The target is ketohydroxyglutarate aldolase from Pseudonocardiaceae, possibly just one domain of it.

Target sequence: MDRAADRKVVVLISEPALHDVEDVVSRLKQAGMAVDAVQAVLGTVTGSAPADVVAGLRAVPGVLDVELQRDLGTR

Starting nanobody, numbered sequentially along the chain: QVQLQESGGGLVQAGGSLRLSCAASGRTFKLTPAGWFRQAPGKEREFVAAIFLRSGSTYDADSVKGRFAISRDNAKNTVYLQMNSLKPEDTAVYYCAAVIRTYYGTESYLSIYWGQGTQVTVSS

Predicted starting complex, target first:
Amino acid sequence: MDRAADRKVVVLISEPALHDVEDVVSRLKQAGMAVDAVQAVLGTVTGSAPADVVAGLRAVPGVLDVELQRDLGTR
Amino acid sequence: QVQLQESGGGLVQAGGSLRLSCAASGRTFKLTPAGWFRQAPGKEREFVAAIFLRSGSTYDADSVKGRFAISRDNAKNTVYLQMNSLKPEDTAVYYCAAVIRTYYGTESYLSIYWGQGTQVTVSS
């Protein structure tokens, strides 16, 4: 009941934080994100989080933006 | 229905040059990192070059530094990879990838889109 449905999200890491992607990923996990993939050179972290956690991910140092991911085919 | 389409691959002799293009259909790039990756037979896909569109900053893998250059045409929504001084070890399928923001009503979304790949073959 208290847990919101998980949402697929994409986190965009700021360019200054690209040197510390592993630290940003650790902070995202601590904030409640389940990390599926990291594309460090594009500055993206994909995964899922409960809907009530998503807003808090934007406050993580090094995060430029967080948005929902649309369903797309994968390669 | 965003699709990335690579073009410009082919067969070239060592020492030659090619220019790859990556065009996105139906969307303008806003706040979108874009890059090139490659995969040779039997190897994992590896990073080649990236461009960050807000700053214009570019990053290259050490194996291609000084030989390849990523760039962008703002008017054409296209990212390029200029490949010079090609070597047989550059032979691979080259993939374009981009982080693209899309809108649906008042909601925005981010996704990573991959092209289908273009073959580059460098003969000695």

Every structure and binding outcome here is computed, and none has been measured.

Q: Should I expect E to R at position 107 and S to N at position 111 to leave binding intact, or change it?

A: Change it, much for the better, the prediction says. Both sites are in the binder's CDR3. S111 only grazes the target, while the longer N111 hydrogen-bonds to the backbone of target R70 and packs against R70 and L72. Position 107 makes no steady contact either way. The asparagine is the visible explanation, though the charge reversal could contribute. This design becomes the parent.

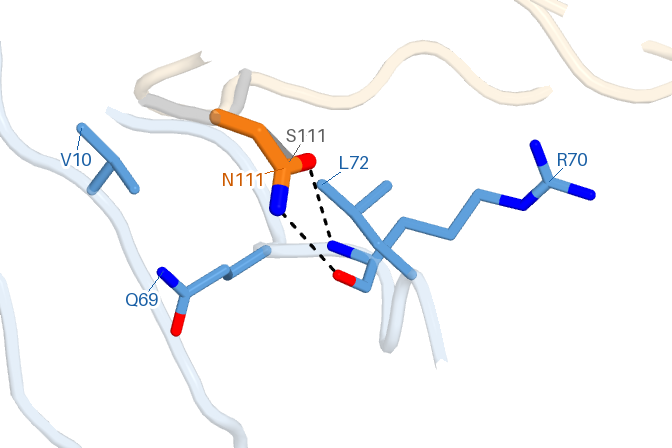
S to N at position 111, with the old side chain gray, the new one orange, and target V10, Q69, R70 and L72 blue. These views use one predicted model apiece and draw its polar contacts as dashes; the text counts only contacts that most of the models share.

Q: Do A to S at position 50 and L to F at position 110 make this a weaker binder?

A: Yes, it is predicted to be weaker. In CDR2, S50 adds a hydrogen bond to the backbone of target V41. In CDR3, F110 keeps leucine's packing on target V10, L12 and E67 and reaches D65 and V66 too. These added contacts don't explain the decline, and the parent stays.

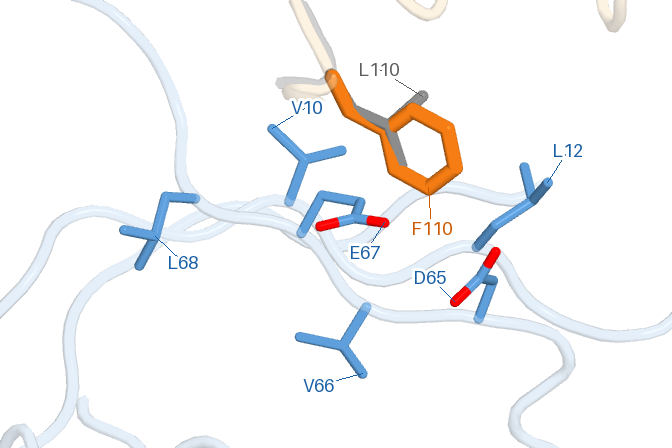
L to F at position 110, beside target V10, L12 and D65 through L68.

Q: Choose one label for Y to L at position 59 with Y to A at position 109: beneficial, detrimental, or neutral.

A: Strongly detrimental in the model, which finds no reliable bound arrangement. The parent's Y59, in CDR2, hardly reaches target L18, but its Y109, in CDR3, rests against target L68 and R70. Losing that ring is the likelier cause, since alanine's methyl group covers so little surface.

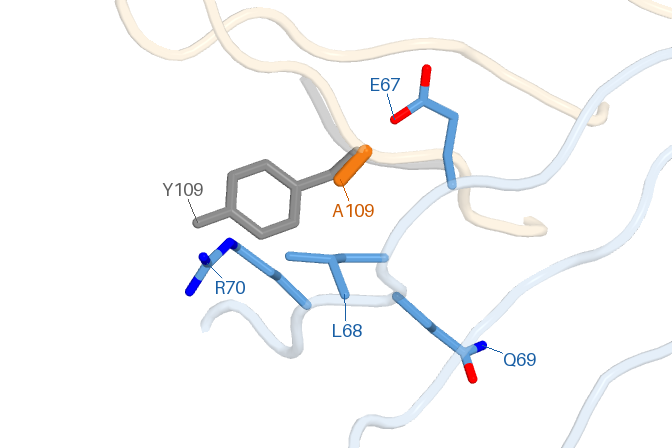
Y to A at position 109, near target E67 through R70.

Q: Any binding penalty from Y to F at position 104 and Y to R at position 109?

A: Yes, a large predicted penalty, with no trustworthy placement on the target. Both of the parent's CDR3 tyrosines lean on target R70. Phenylalanine preserves the ring at 104, whereas arginine at 109 swaps a ring for a positive charge, plausibly a poor neighbor for R70.

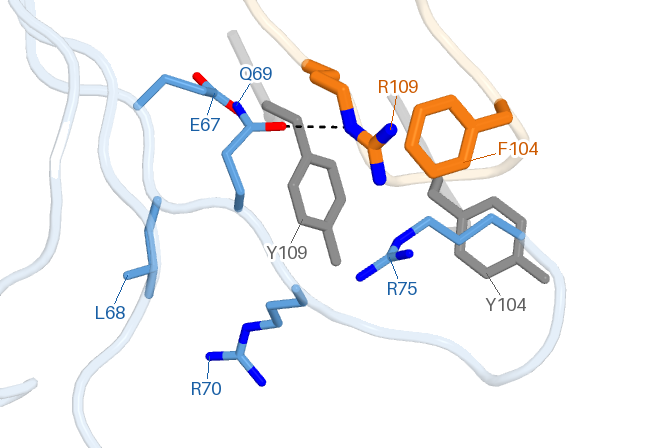
Y to F at position 104 and Y to R at position 109, with target E67 through R70 and R75.

Q: How does a design with S to R at position 55 and L to A at position 110 bind compared with the parent?

A: Far more weakly, as modelled. The binder's S55, in CDR2, hydrogen-bonds to target E15, but R55 only brushes it despite the complementary charge. A110 keeps the backbone hydrogen bond with target L68 but no longer reaches V10 and L12. Binder V99 also loses its packing on target L42 and T44. A new bond from binder S57 to E15 apparently cannot compensate.

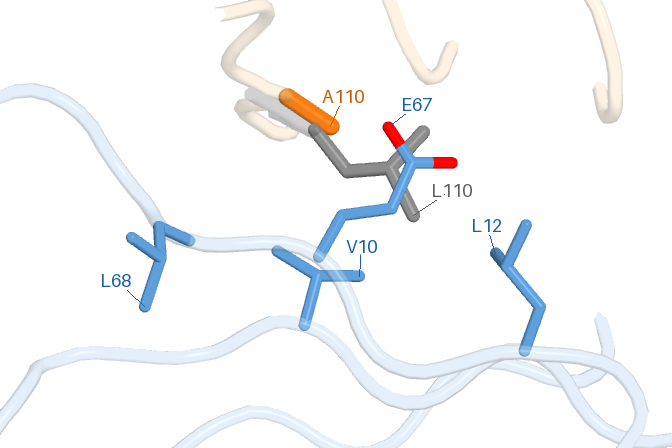
L to A at position 110, beside target V10, L12, E67 and L68.

Q: Should I expect V to A at position 99 and Y to W at position 104 to preserve binding, or alter it?

A: Alter it, for the worse, by prediction. The binder's V99, in CDR3, fits against target L12, L42 and T44, which alanine is too short to cover. W104 meets target R70 as tyrosine does, though binder N111 stops packing there. Lost hydrophobic contact at 99 is a reasonable, unproven explanation.

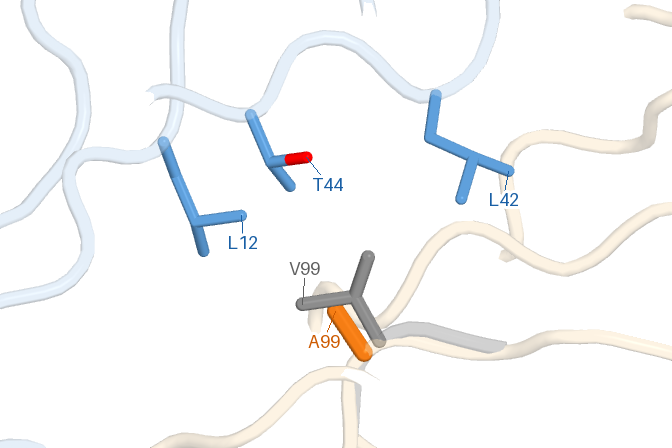
V to A at position 99, facing target L12, L42 and T44.

Q: Do P to T at position 33 and L to Y at position 110 weaken binding?

A: No, predicted binding is stronger. In CDR1, T33 packs on target L42 as proline does. Y110 retains leucine's contacts, extends to target D65 and V66, and hydrogen-bonds to D65. Binder F52 also gains target G43, and binder S57 bonds to target E15.

The earlier F110 covers the same residues without the D65 bond, so the hydroxyl may matter, although the two designs differ elsewhere too. This is the new parent.

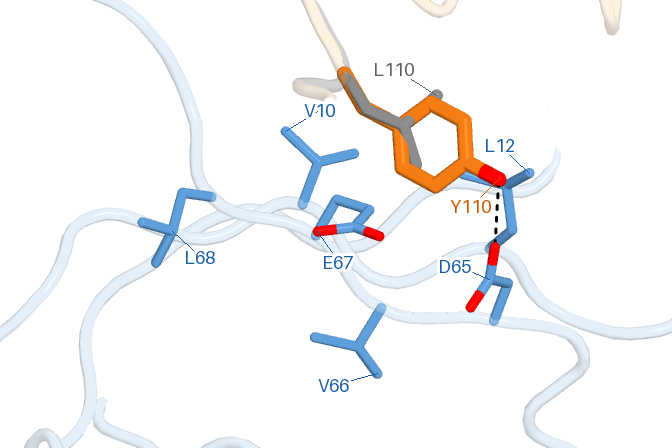
L to Y at position 110, beside target V10, L12 and D65 through L68.

Q: Is V to W at position 99 with R to W at position 107 beneficial, detrimental, or neutral?

A: Heavily detrimental in the computation, which yields no convincing complex. The parent's R107 has no steady target contact, while its V99 sits against target L42 and T44. Tryptophan may be too bulky there. Together with the alanine design, this suggests that 99 suits a mid-sized side chain.

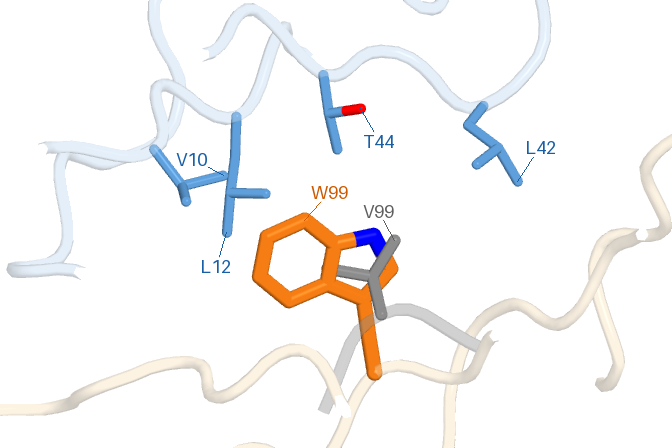
V to W at position 99, near target V10, L12, L42 and T44.

Q: Is there a binding penalty for Y to F at position 109 and N to H at position 111?

A: Yes, a steep one is predicted. F109 still packs on target L68 and R70. H111 keeps the bond to the R70 backbone but loses asparagine's packing on R70 and L72. Hydrogen bonds from binder S57 to target E15 and binder S108 to target E67 also vanish. A poorer fit at 111 seems likely, though the missing hydroxyl at 109 could contribute.

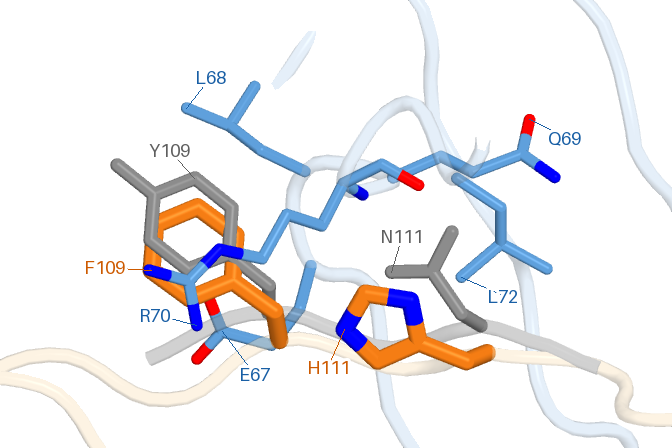
Y to F at position 109 and N to H at position 111, with target E67 through R70 and L72.

Q: Describe how a design with Y to F at position 104 and Y to W at position 109 binds relative to the parent.

A: It is predicted to bind about as well. F104 loses steady contact with target R70, while W109 preserves the packing on target L68 and R70. A large aromatic thus appears acceptable at 109. Tolerance of F104 here also points to R109 as the trouble in the earlier pairing. The parent is unchanged.

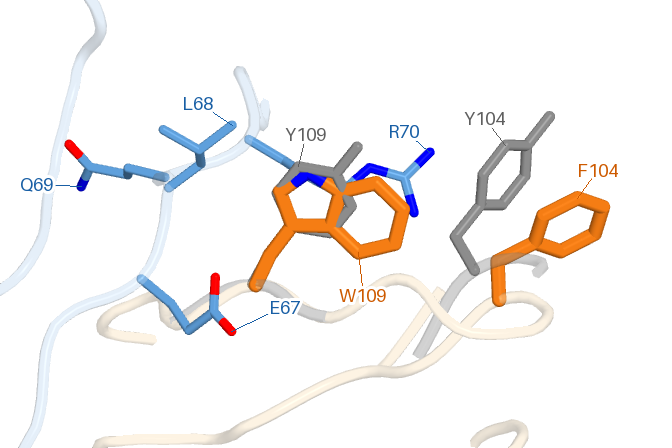
Y to F at position 104 and Y to W at position 109, with target E67 through R70.

Q: Will S to R at position 57 and N to S at position 111 leave binding intact, or change it?

A: Change it, much for the worse, in the model. R57, in CDR2, gives up serine's hydrogen bond to target E15 and scarcely meets that residue. S111 still bonds to the backbone of target R70 but loses the packing on R70 and L72. As with histidine, the bond alone seems insufficient, though either mutation could be responsible.

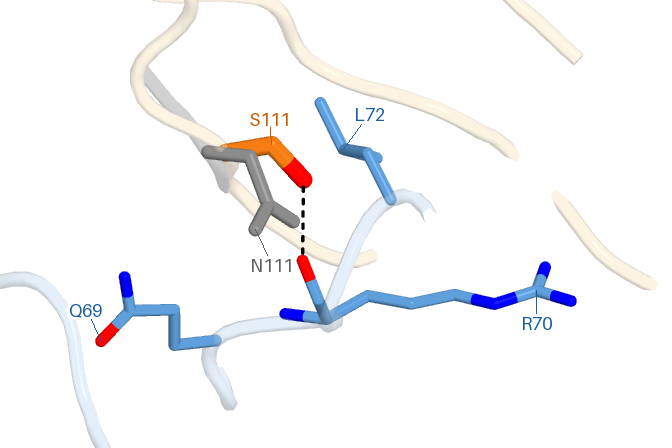
N to S at position 111, beside target Q69, R70 and L72.

Q: Do Y to T at position 59 and I to Y at position 112 make a weaker binder?

A: Yes, far weaker by prediction. T59 loses only a glancing contact with target E15. In CDR3, I112 packs on target Q39, while Y112 adds packing on L42 and T46 and hydrogen bonds to Q39 and T44. The richer contacts leave the outcome unexplained. Both designs that replace Y59 fare badly, so it might support the binder's own structure.

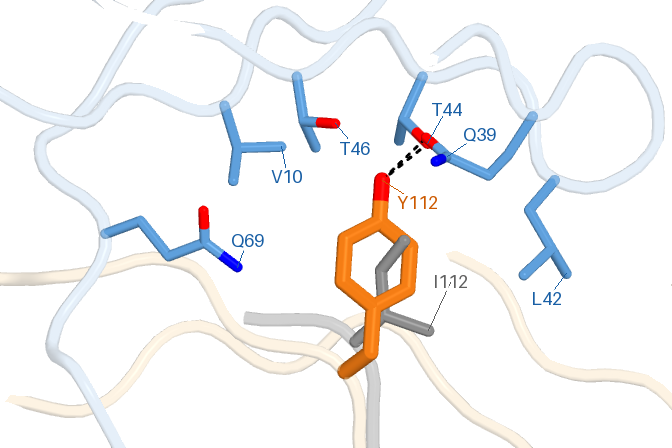
I to Y at position 112, among target V10, Q39, L42, T44, T46 and Q69.

Q: Which label fits R to K at position 101 with R to G at position 107: beneficial, detrimental, or neutral?

A: Detrimental, by a wide computed margin. The binder's R101, in CDR3, forms salt bridges with target D65 and E67, but K101 keeps only D65. Arginine's broad guanidinium group probably spans two acids better than lysine's single amine. G107 has no steady target contact to lose or gain, but it removes a positive charge and could loosen the loop.

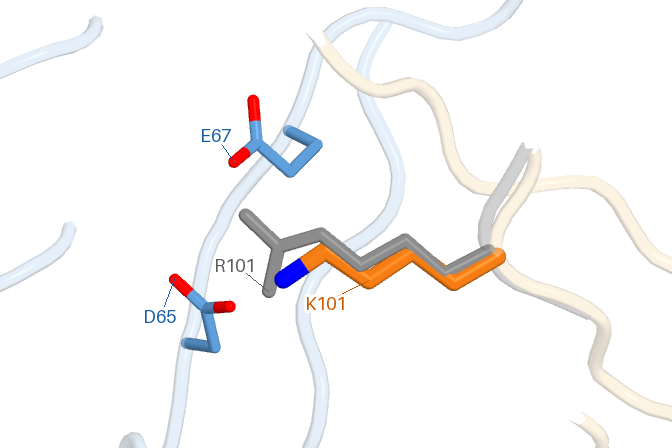
R to K at position 101, facing target D65 and E67.

Q: Any cost to binding from Y to N at position 109 and Y to W at position 110?

A: Yes, a large predicted cost, and no dependable binding geometry emerges. N109 lacks a ring to lay against target L68 and R70. W110 lacks the hydroxyl that bonds to target D65 and may crowd the site. The change at 109 could suffice, so tryptophan's own effect is unclear.

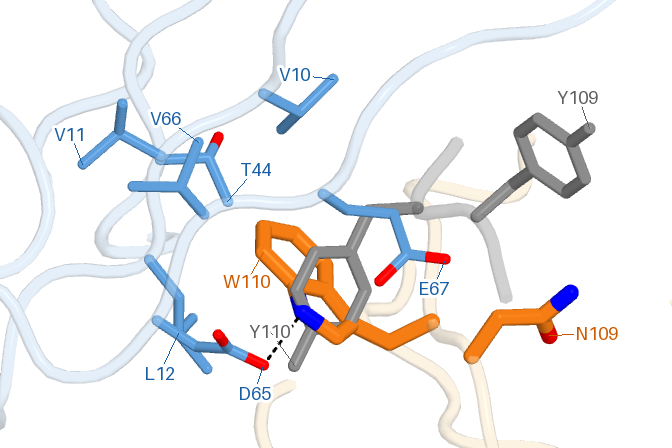
Y to N at position 109 and Y to W at position 110, with target V10 through L12, T44 and D65 through E67.

Q: How does a design with S to K at position 108 and Y to F at position 113 compare with the parent?

A: Its modelled binding is weaker. In CDR3, K108 replaces serine's hydrogen bond to target E67 with a salt bridge, but binder R101 loses its own bridge to E67. The two positive side chains may be competing for one acid. F113 packs on target L72 just as tyrosine does.

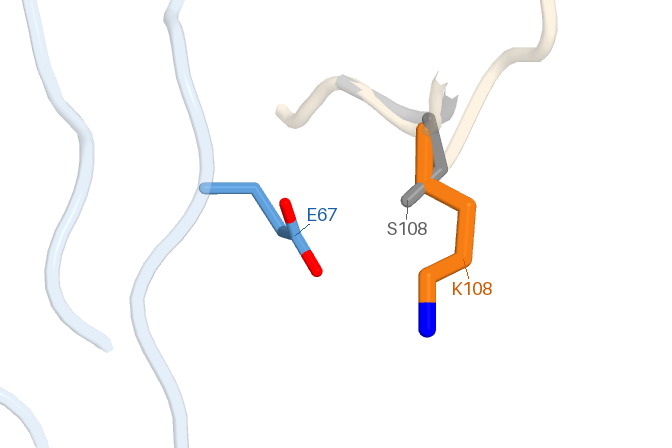
S to K at position 108, beside target E67.

Q: Should I expect Y to G at position 109 and Y to D at position 110 to leave binding intact, or change it?

A: Change it, sharply for the worse, with no credible complex predicted. G109 has no side chain to offer target L68 and R70. D110 would put a negative charge near target D65 and E67 while leaving V10 and L12 uncovered. Either could plausibly undo the interface.

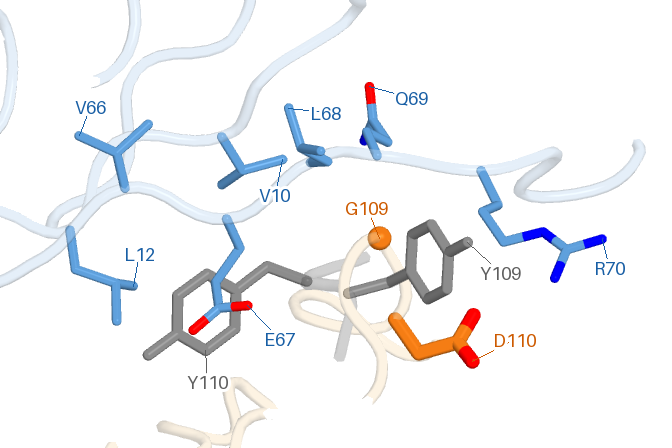
Y to G at position 109 and Y to D at position 110, with target V10, L12 and V66 through R70.

The best design overall, predicted to bind far better than the start, carries P to T at position 33, E to R at position 107, S to N at position 111 and L to Y at position 110.

Final sequence: QVQLQESGGGLVQAGGSLRLSCAASGRTFKLTTAGWFRQAPGKEREFVAAIFLRSGSTYDADSVKGRFAISRDNAKNTVYLQMNSLKPEDTAVYYCAAVIRTYYGTRSYYNIYWGQGTQVTVSS

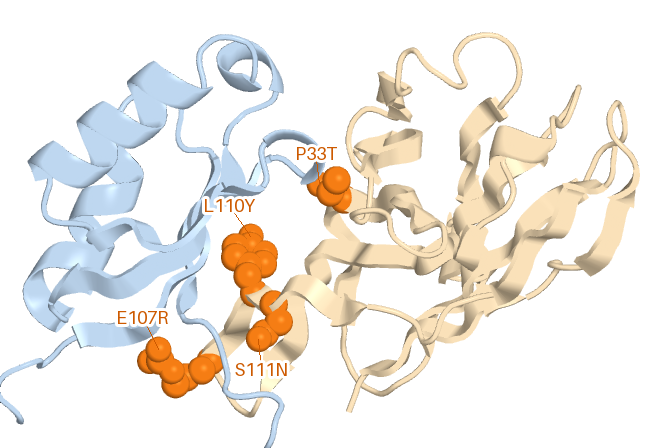
The final complex, with the target pale blue, the binder pale orange, and side chains that differ from the start as orange spheres.

What does this target want? Since the mutations come in pairs, single-position preferences are inferences, but the predictions favor a CDR3 fitted along the target's D65 to L72 stretch. That means a large aromatic, Y or W, at binder position 109 against L68 and R70. It means tyrosine at 110, covering V10 and L12 and bonding to D65 and the L68 backbone. At 111, asparagine both bonds to R70 and packs on R70 and L72. Binder R101 bridges the acids D65 and E67, with a small S108 alongside.

The target's hydrophobic V41 and L42 are covered by binder T33, V99, F52 and the framework's F37 and F47, while binder S55 and S57 supply hydroxyls to target E15.

The predictions argue against non-aromatic residues at 109, small or acidic ones at 110, shrinking or greatly enlarging V99, and replacing those serines with long positive side chains. They also counsel keeping binder Y59, R107 and I112, despite their sparse target contacts. Extra contacts alone are no guarantee of a better prediction.